Side-chain requirements for a nanobody against a Stomatobaculum thioredoxin family protein

The target was a thioredoxin family protein from Stomatobaculum, possibly a single domain of it: MTVEIKQYGAETCAPCVAIRRKLEEWQQAHPTVIYRYLPIEDHQEEAAQKGILSVPTVIAVIDGTEVAREAGYFSLDKMLTRLERYMKMAGEAES

The starting binder was a nanobody of 113 residues: DVQLVESGGGLVQPGGSLRLSCAASESISSLFGIAWYRQGPGEQRELVAVIYFNFLTLYADSVKGRFTISRDNAKNMVYLLMSNLRPEDTAVYYCNRGDDGPWGQGTQVTVSS

Predicted complex (target, then binder):
Amino acid sequence: MTVEIKQYGAETCAPCVAIRRKLEEWQQAHPTVIYRYLPIEDHQEEAAQKGILSVPTVIAVIDGTEVAREAGYFSLDKMLTRLERYMKMAGEAES
Amino acid sequence: DVQLVESGGGLVQPGGSLRLSCAASESISSLFGIAWYRQGPGEQRELVAVIYFNFLTLYADSVKGRFTISRDNAKNMVYLLMSNLRPEDTAVYYCNRGDDGPWGQGTQVTVSS
Repeated sequence: MTVEIKQYGAETCAPCVAIRRKLEEWQQAHPTVIYRYLPIEDHQEEAAQKGILSVPTVIAVIDGTEVAREAGYFSLDKMLTRLERYMKMAGEAES
Repeated sequence: DVQLVESGGGLVQPGGSLRLSCAASESISSLFGIAWYRQGPGEQRELVAVIYFNFLTLYADSVKGRFTISRDNAKNMVYLLMSNLRPEDTAVYYCNRGDDGPWGQGTQVTVSS
């Protein structure tokens, strides 16, 4: 099972910095989860094709499938709790 | 809650020009990007151009060098300047924030000889 969190952000976006700090801390407690920070400046075509026009945007992916997406104002804690539930359910389905 | 209204469409001959307008109901947040999309007859809606909150722009390959997106945050406006228009540019044009929110009525652009 491959779990990835993608965060789209920008250099001039203060909320993006705050979300990044929280995700880096959370990822340290979940070391098998891949965390990627994606500046819009370097990922314009990918972001636009996914309808990602606002920052911050956080996307969770399990085995290549997007399972959650939050943008702008949202509870990161709720999103991460939902992701942990999905990871548990996906792990149970494999057994 | 930002509402976006499209205008400026019309009938033009091939090689002509049009400027589409996207009027926002309130100040465009520094965190919002705005995109133009288009949908031709019997086609899926496709991305045409993006302008991000930091004025970074992106264009579909089919319109690069012919279309220019711009924004005027003081007037709460986003524009699409279309030049050297071709029949395949015929579509209803929409502006949107890309958040799957409601789409406007759009503005019809028809390029016909």

The site on the target comprised a helical face (Ile40, Glu41, Gln44, Glu45 and Ala47 to Gln49), the following loop (Gly51 to Val55), Ala10 in another loop, and the strand residues Thr57, Arg69 and Ala71. Numbering runs sequentially along each chain and follows no antibody scheme.

All complexes were computed models, and all binding outcomes were predicted from them rather than measured. Each mutant was made from the best design so far, termed the baseline, and compared with it. The first baseline, the starting nanobody, could not be placed on the target with confidence.

1. Predicted affinity following p.Leu58Val turned out higher. In the binder's CDR2, Val58 packed against Gln44, Glu45 and Ala48 of the target helix. A shorter, branched side chain may have fitted this surface more easily, although there was no reliable leucine pose for comparison. This mutant became the baseline.

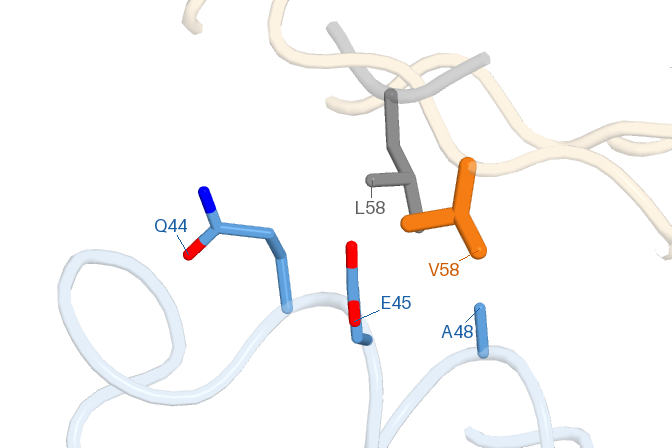
The p.Leu58Val substitution, with the old side chain in gray, the new one in orange, and target Gln44, Glu45 and Ala48 in blue. Only one of the repeated predictions is pictured each time, with dashes for its possible hydrogen bonds; only those that persist from model to model count as bonds in the text.

2. The modelled affinity conferred by p.Val50Glu trailed that of the baseline by a wide margin. Val50 in CDR2 had rested against target Ala48 and Leu53, and with glutamate no dependable pose emerged. Burying a charge against these nonpolar side chains was probably too costly. Valine was retained.

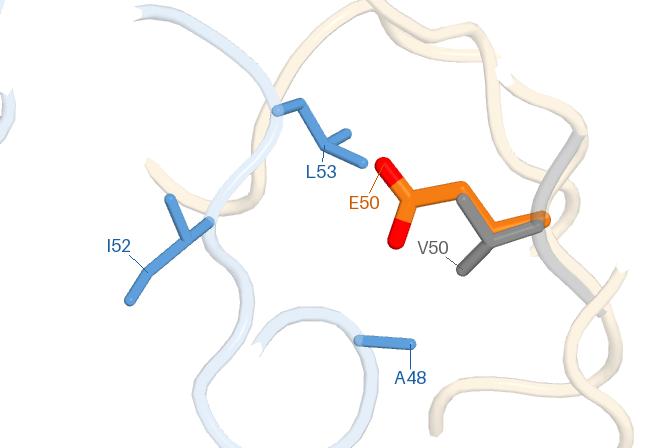
The p.Val50Glu mutant laid onto the baseline pose, with target Ala48, Ile52 and Leu53.

3. Against the baseline, the p.Asn54Tyr/p.Phe55Gly/p.Leu56Gly mutant won decisively on predicted affinity. In CDR2, Asn54 had only grazed target Glu41, whereas Tyr54 packed against Ile40 and Glu41 and hydrogen-bonded to Gln44. The backbone of binder Thr57 also gained a hydrogen bond to target Gln44. Binder position 55 made no lasting contact in either form, and position 56 remained marginal. Tyrosine offered the most visible explanation, but the glycines may have helped the loop adjust. All three substitutions were carried forward.

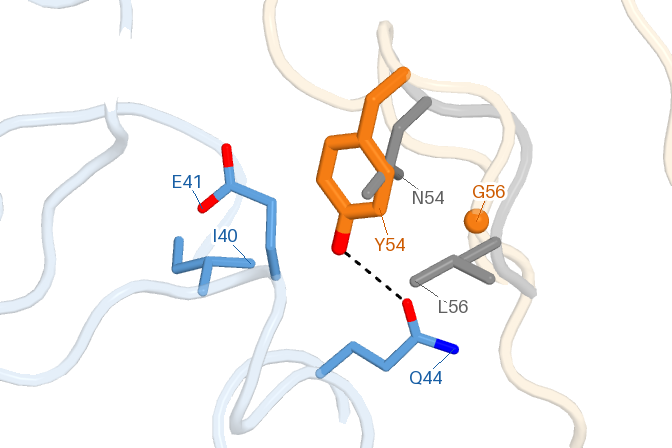
The p.Asn54Tyr and p.Leu56Gly substitutions beside target Ile40, Glu41 and Gln44.

4. The binder was modified through p.Leu31Ile, and its computed affinity held roughly steady. Neither isomer at this CDR1 position made a persistent contact with the target, which probably explained the indifference. The baseline kept Leu31.

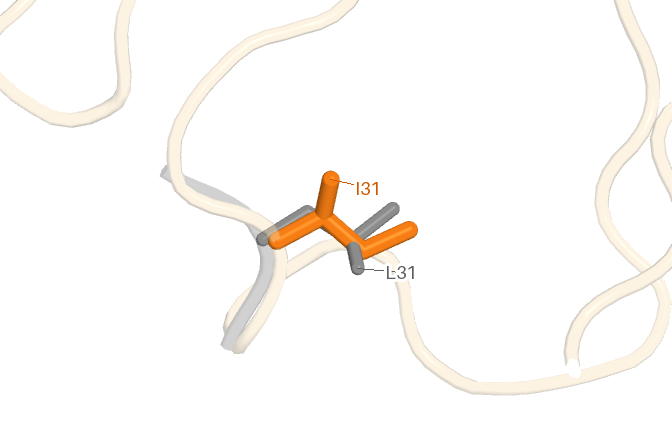
The p.Leu31Ile substitution, with no target residue near enough to be drawn.

5. Predicted affinity following p.Arg97Thr, with the baseline as reference, was approximately maintained. Both arginine and threonine at this CDR3 position merely brushed target Leu53, so arginine's length and charge appeared to contribute little. The baseline was unchanged.

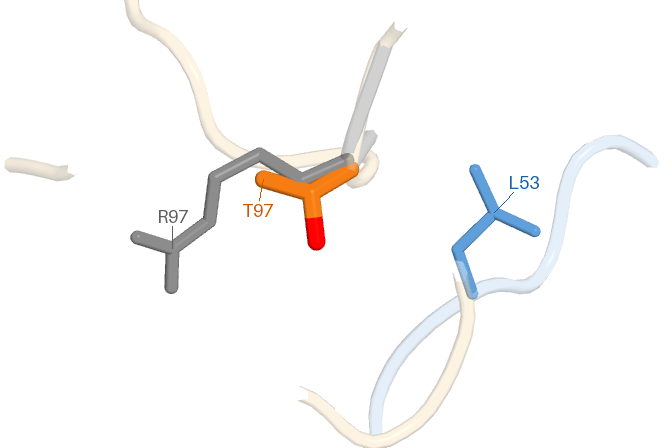
The p.Arg97Thr substitution beside target Leu53.

6. Modelled affinity following p.Tyr52Phe/p.Tyr54Phe/p.Gly56Tyr turned out far lower. Binder Tyr52 had packed against target Ile40, Gln44 and Leu53 and hydrogen-bonded to the backbone of Ala48 and Ile52, while binder Tyr54 had bonded to target Gln44. The mutant had no reliable pose and was discarded. Phenylalanine keeps the ring but lacks the hydroxyl, so lost hydrogen bonding was a plausible cause, as was crowding where the binder's Gly56 had lain near the helix.

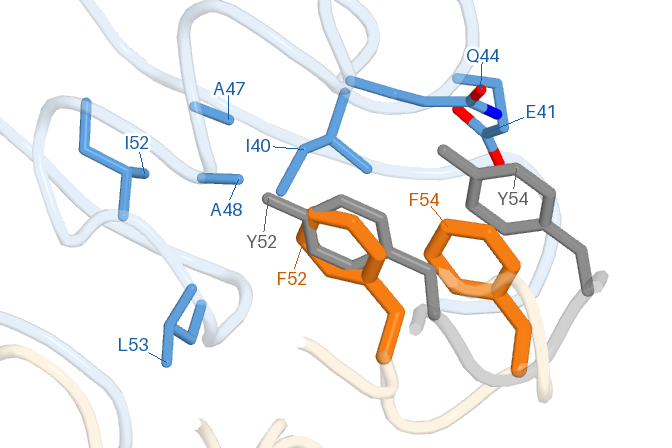
The p.Tyr52Phe and p.Tyr54Phe substitutions among target residues including Ile40, Gln44, Ala48 and Ile52.

7. The predicted affinity conferred by p.Tyr54Leu fell far short of the baseline's. Leu54 only skimmed target Glu41, losing tyrosine's packing on Ile40 and Glu41 and its hydrogen bond to Gln44. The backbone bond from binder Thr57 to target Gln44 also disappeared. This single substitution showed that Tyr54 mattered in its own right, and suggested that it steadied the neighbouring loop. Tyrosine stayed.

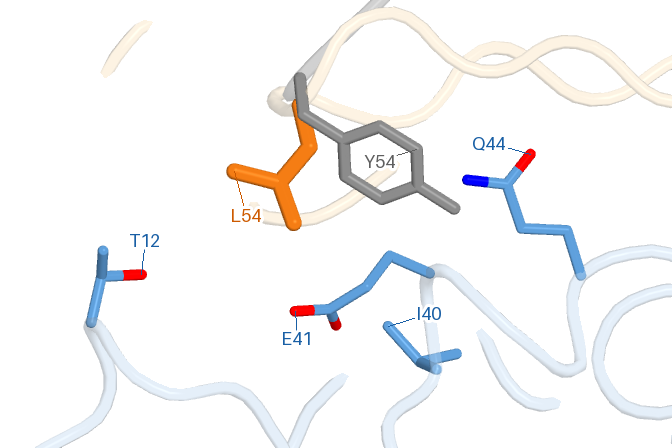
The p.Tyr54Leu substitution with target Thr12, Ile40, Glu41 and Gln44.

8. Against the baseline, the p.Tyr54Arg/p.Val58Lys/p.Arg97Val mutant lost heavily on computed affinity. It could not be placed with confidence and was set aside. Binder Tyr54 and Val58 had packed against target Glu41 and Glu45 respectively, while binder Arg97 had been peripheral. Positive charges might seem suited to those glutamates, but flexible, charged chains probably failed to replace the fitted packing. The individual effects were not separated.

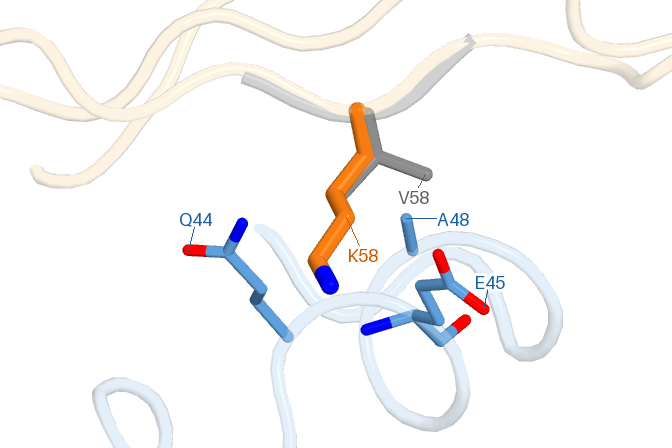
The p.Val58Lys substitution laid onto the baseline pose, with target Gln44, Glu45 and Ala48.

9. With the binder altered through p.Tyr52Leu/p.Arg97Trp/p.Gly98Val, its expected affinity fell sharply. No credible pose remained, and the baseline stood. Leucine could not reproduce the hydrogen bonds from binder Tyr52 to the target backbone. In CDR3, Arg97 and Gly98 had lightly touched target Leu53, and bulkier residues might have crowded it. Either change could have contributed.

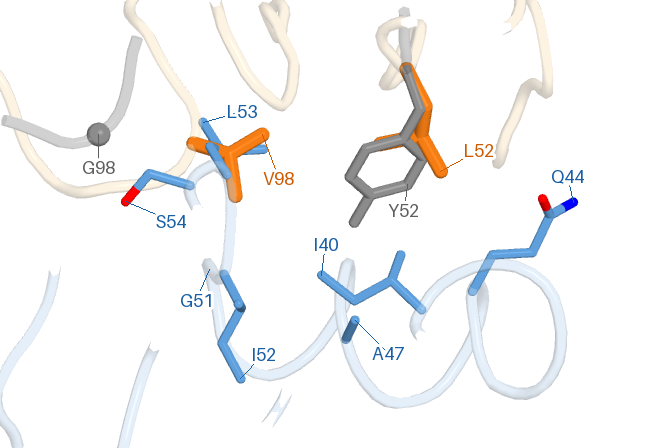
The p.Tyr52Leu and p.Gly98Val substitutions laid onto the baseline pose, near target Ile40, Gln44, Ala47 and Gly51 to Ser54.

10. Predicted affinity following p.Ala35Phe decreased greatly relative to the baseline. The methyl group of Ala35 in CDR1 had sat against target Leu53, and the mutant yielded no trustworthy complex. A phenyl ring probably took up space that the target leucine needed. Alanine was kept.

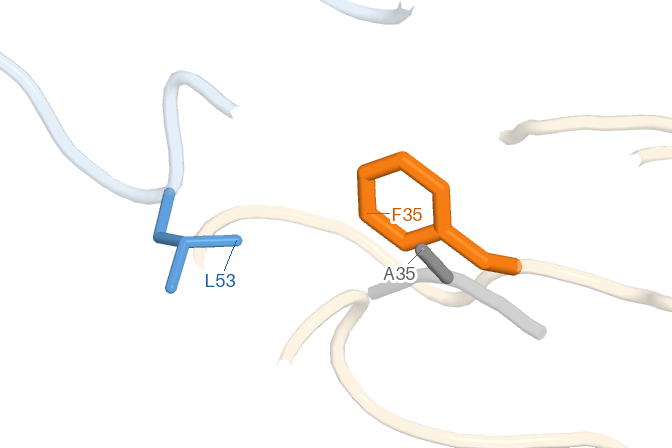
The p.Ala35Phe substitution beside target Leu53.

11. Computed affinity following p.Phe53Ile/p.Arg97Thr/p.Asp99Glu turned out higher. In CDR3, Asp99 had made no stable contact, whereas Glu99 packed against target Arg69 and formed a salt bridge with it. Binder Ile53 gave up phenylalanine's faint contact with target Thr12, and binder Thr97 still only brushed target Leu53. Since p.Arg97Thr alone had been neutral, the longer reach of glutamate was the likeliest explanation, although it was not isolated. All three substitutions entered the baseline.

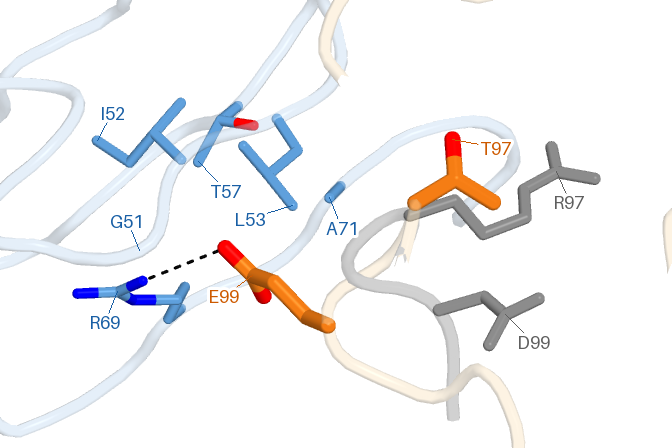
The p.Asp99Glu and p.Arg97Thr substitutions with target Gly51 to Leu53, Thr57, Arg69 and Ala71.

12. The modelled affinity conferred by p.Gly33Asn lagged far behind that of the new baseline. Gly33 in CDR1 had formed a backbone-to-backbone hydrogen bond with target Leu53, and the mutant lacked a convincing pose. A side chain may have obstructed this close approach or disfavoured the required backbone shape. Glycine was retained.

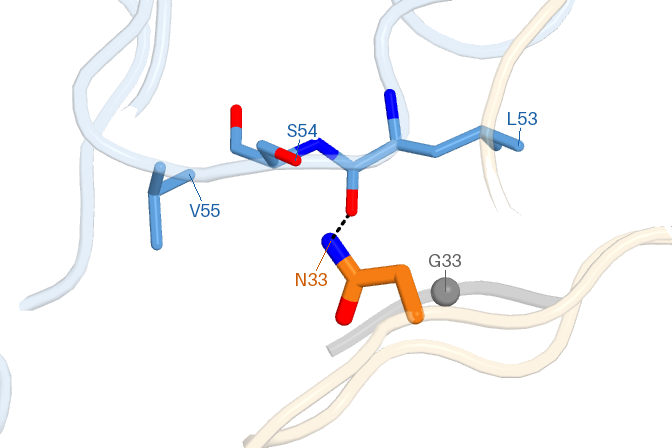
The p.Gly33Asn substitution with target Leu53, Ser54 and Val55.

13. Against the baseline, the p.Phe32Tyr/p.Tyr52Arg/p.Thr57Ser mutant lost by a large margin on predicted affinity. Phe32 in CDR1 had nestled among target Ala10, Ile40, Leu53, Ser54 and Val55, a mostly nonpolar patch that might resist a hydroxyl. Arginine replaced the ring and hydroxyl of binder Tyr52 with a charged chain. Binder Thr57 had bonded through its backbone, which serine could in principle also do. With no dependable pose, the loss could not be apportioned, and the mutant was dropped.

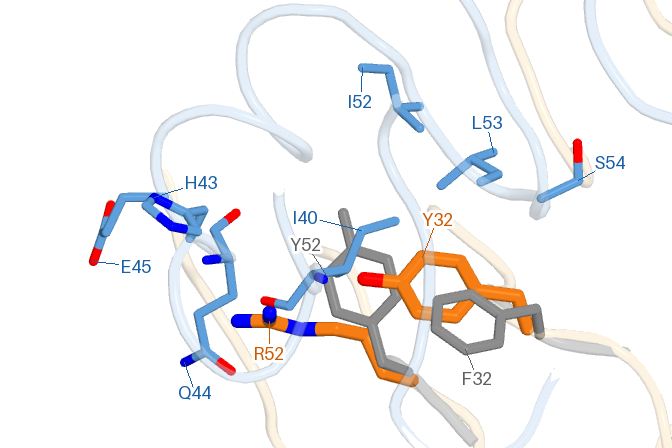
The p.Phe32Tyr and p.Tyr52Arg substitutions laid onto the baseline pose, near target residues including Ile40, Gln44, Ile52 and Leu53.

14. The binder was changed through p.Ile34Pro/p.Tyr54Glu/p.Gly56Phe, and its computed affinity fell steeply. No reliable complex was obtained, and the baseline remained. Binder Tyr54, which in this baseline also hydrogen-bonded to the backbone of target Ile40, gave way to an acid that target Glu41 might repel. Binder Ile34 and Gly56 had made only glancing contacts, but proline could have distorted the backbone beside Gly33, and phenylalanine could have strained CDR2.

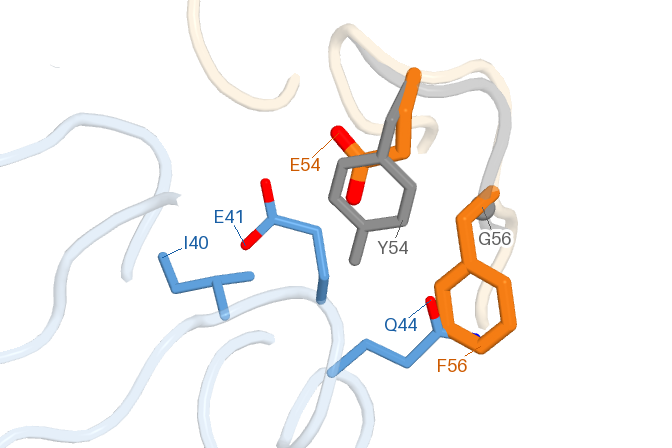
The p.Tyr54Glu and p.Gly56Phe substitutions laid onto the baseline pose, with target Ile40, Glu41 and Gln44.

15. Expected affinity following p.Ala35Ile/p.Val50Thr/p.Tyr54Phe, with the baseline as reference, decreased greatly. Binder Ile35 still packed against target Leu53, but Thr50 lost that contact and kept only target Ala48. Phe54 lay against target Ile40, Glu41 and Gln44 without tyrosine's hydrogen bonds. Elsewhere, binder Leu47 lost its packing on target Ala48, and target Gln44 lost both the packing of binder Tyr52 and the backbone bond of binder Thr57. An aromatic ring alone may have been insufficient, though the other substitutions could have shared responsibility. None was kept.

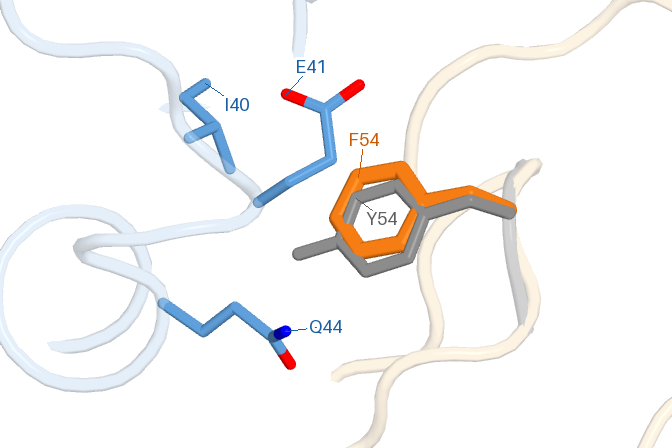
The p.Tyr54Phe substitution with target Ile40, Glu41 and Gln44.

16. Predicted affinity following p.Ser29Ala turned out essentially unchanged. Neither residue at this CDR1 position engaged the target consistently, so the serine hydroxyl appeared dispensable. The baseline kept Ser29.

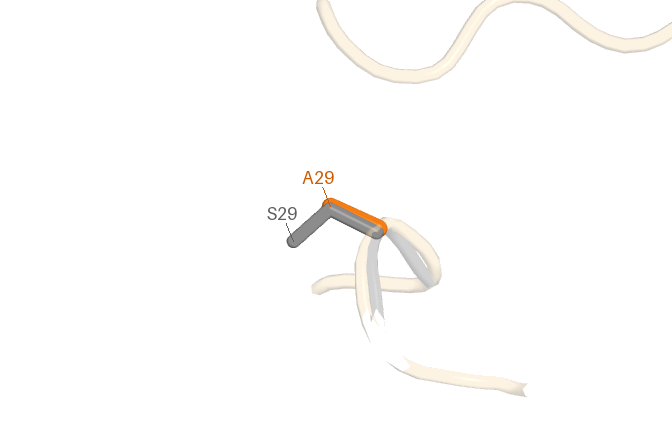
The p.Ser29Ala substitution, with no target residue close enough to be shown.

17. The modelled affinity conferred by p.Leu31Ile, now on the updated baseline, roughly equalled that of its parent. Again neither isomer held a contact with the target. The adjacent binder Phe32 lost its packing on target Leu53 without evident cost, perhaps because its other contacts persisted. The substitution was not adopted.

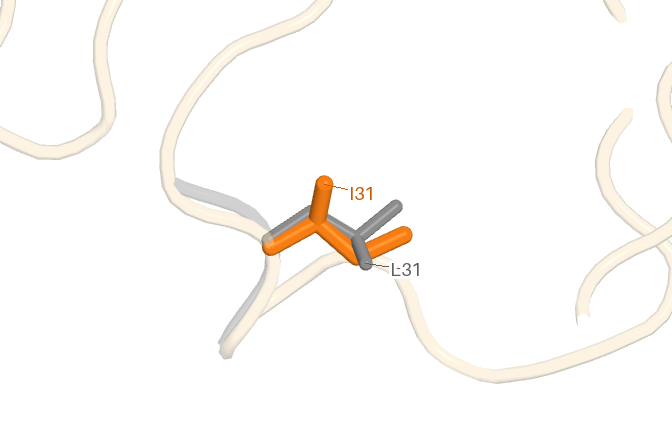
The p.Leu31Ile substitution, with no target residue within drawing distance.

18. Against the baseline, the p.Ile34Leu/p.Tyr54Asp/p.Thr97Arg mutant lost on predicted affinity. Asp54 kept a hydrogen bond to target Gln44, but lacked tyrosine's packing on Ile40 and Glu41 and its bond to the Ile40 backbone. Binder Thr57 again lost its backbone bond, while binder positions 34 and 97 still only grazed target Leu53. The contacts pointed to the missing tyrosine as the probable cause, and the baseline stood.

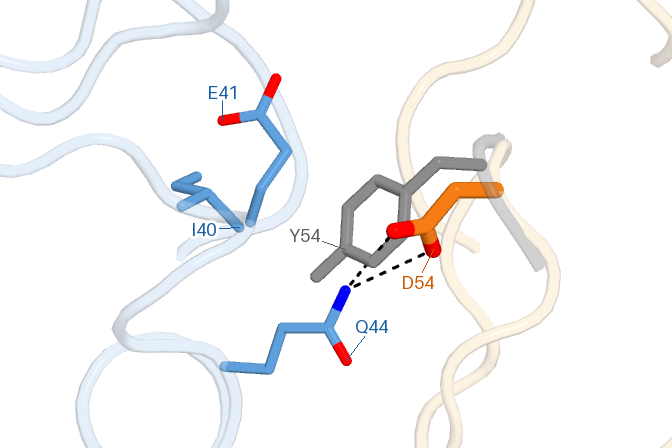
The p.Tyr54Asp substitution with target Ile40, Glu41 and Gln44.

The best design overall was mutant 11, which differed from the start by p.Phe53Ile/p.Asn54Tyr/p.Phe55Gly/p.Leu56Gly/p.Leu58Val/p.Arg97Thr/p.Asp99Glu. Its interface was modelled with confidence, and its predicted affinity far exceeded that of the starting nanobody.

Its sequence was: DVQLVESGGGLVQPGGSLRLSCAASESISSLFGIAWYRQGPGEQRELVAVIYIYGGTVYADSVKGRFTISRDNAKNMVYLLMSNLRPEDTAVYYCNTGEDGPWGQGTQVTVSS

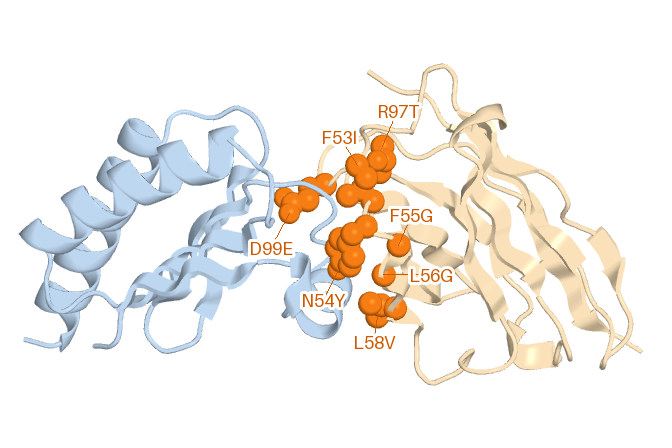
The whole final complex, with the target in pale blue, the binder in pale orange and the side chains differing from the start as orange spheres.

Along the target helix, the predictions favoured CDR2 side chains that both packed and hydrogen-bonded. Binder Tyr54 was the clearest case, covering target Ile40 and Glu41 while bonding to Gln44. Every mutant that replaced it fared worse, and those that retained a pose also lost the Thr57 backbone bond. Binder Tyr52 similarly bonded to the target backbone at Ala48 and Ile52, although it was never replaced alone. Valine was preferred to leucine at binder position 58, and framework Leu47 added packing on target Ala48.

Around target Leu53, the predictions favoured a close, largely nonpolar fit from the binder: the ring of Phe32, glycine at position 33 for backbone pairing, and the compact Ala35 and Val50. At the edge of the site, the favoured design paired binder Glu99 with target Arg69. Binder positions 29, 31 and 97 tolerated the single substitutions tried but gained nothing from them. The changes to avoid in the binder, on these predictions, were an acid at position 50, a large ring at 35, asparagine in place of Gly33, and the loss of either Tyr52 or Tyr54.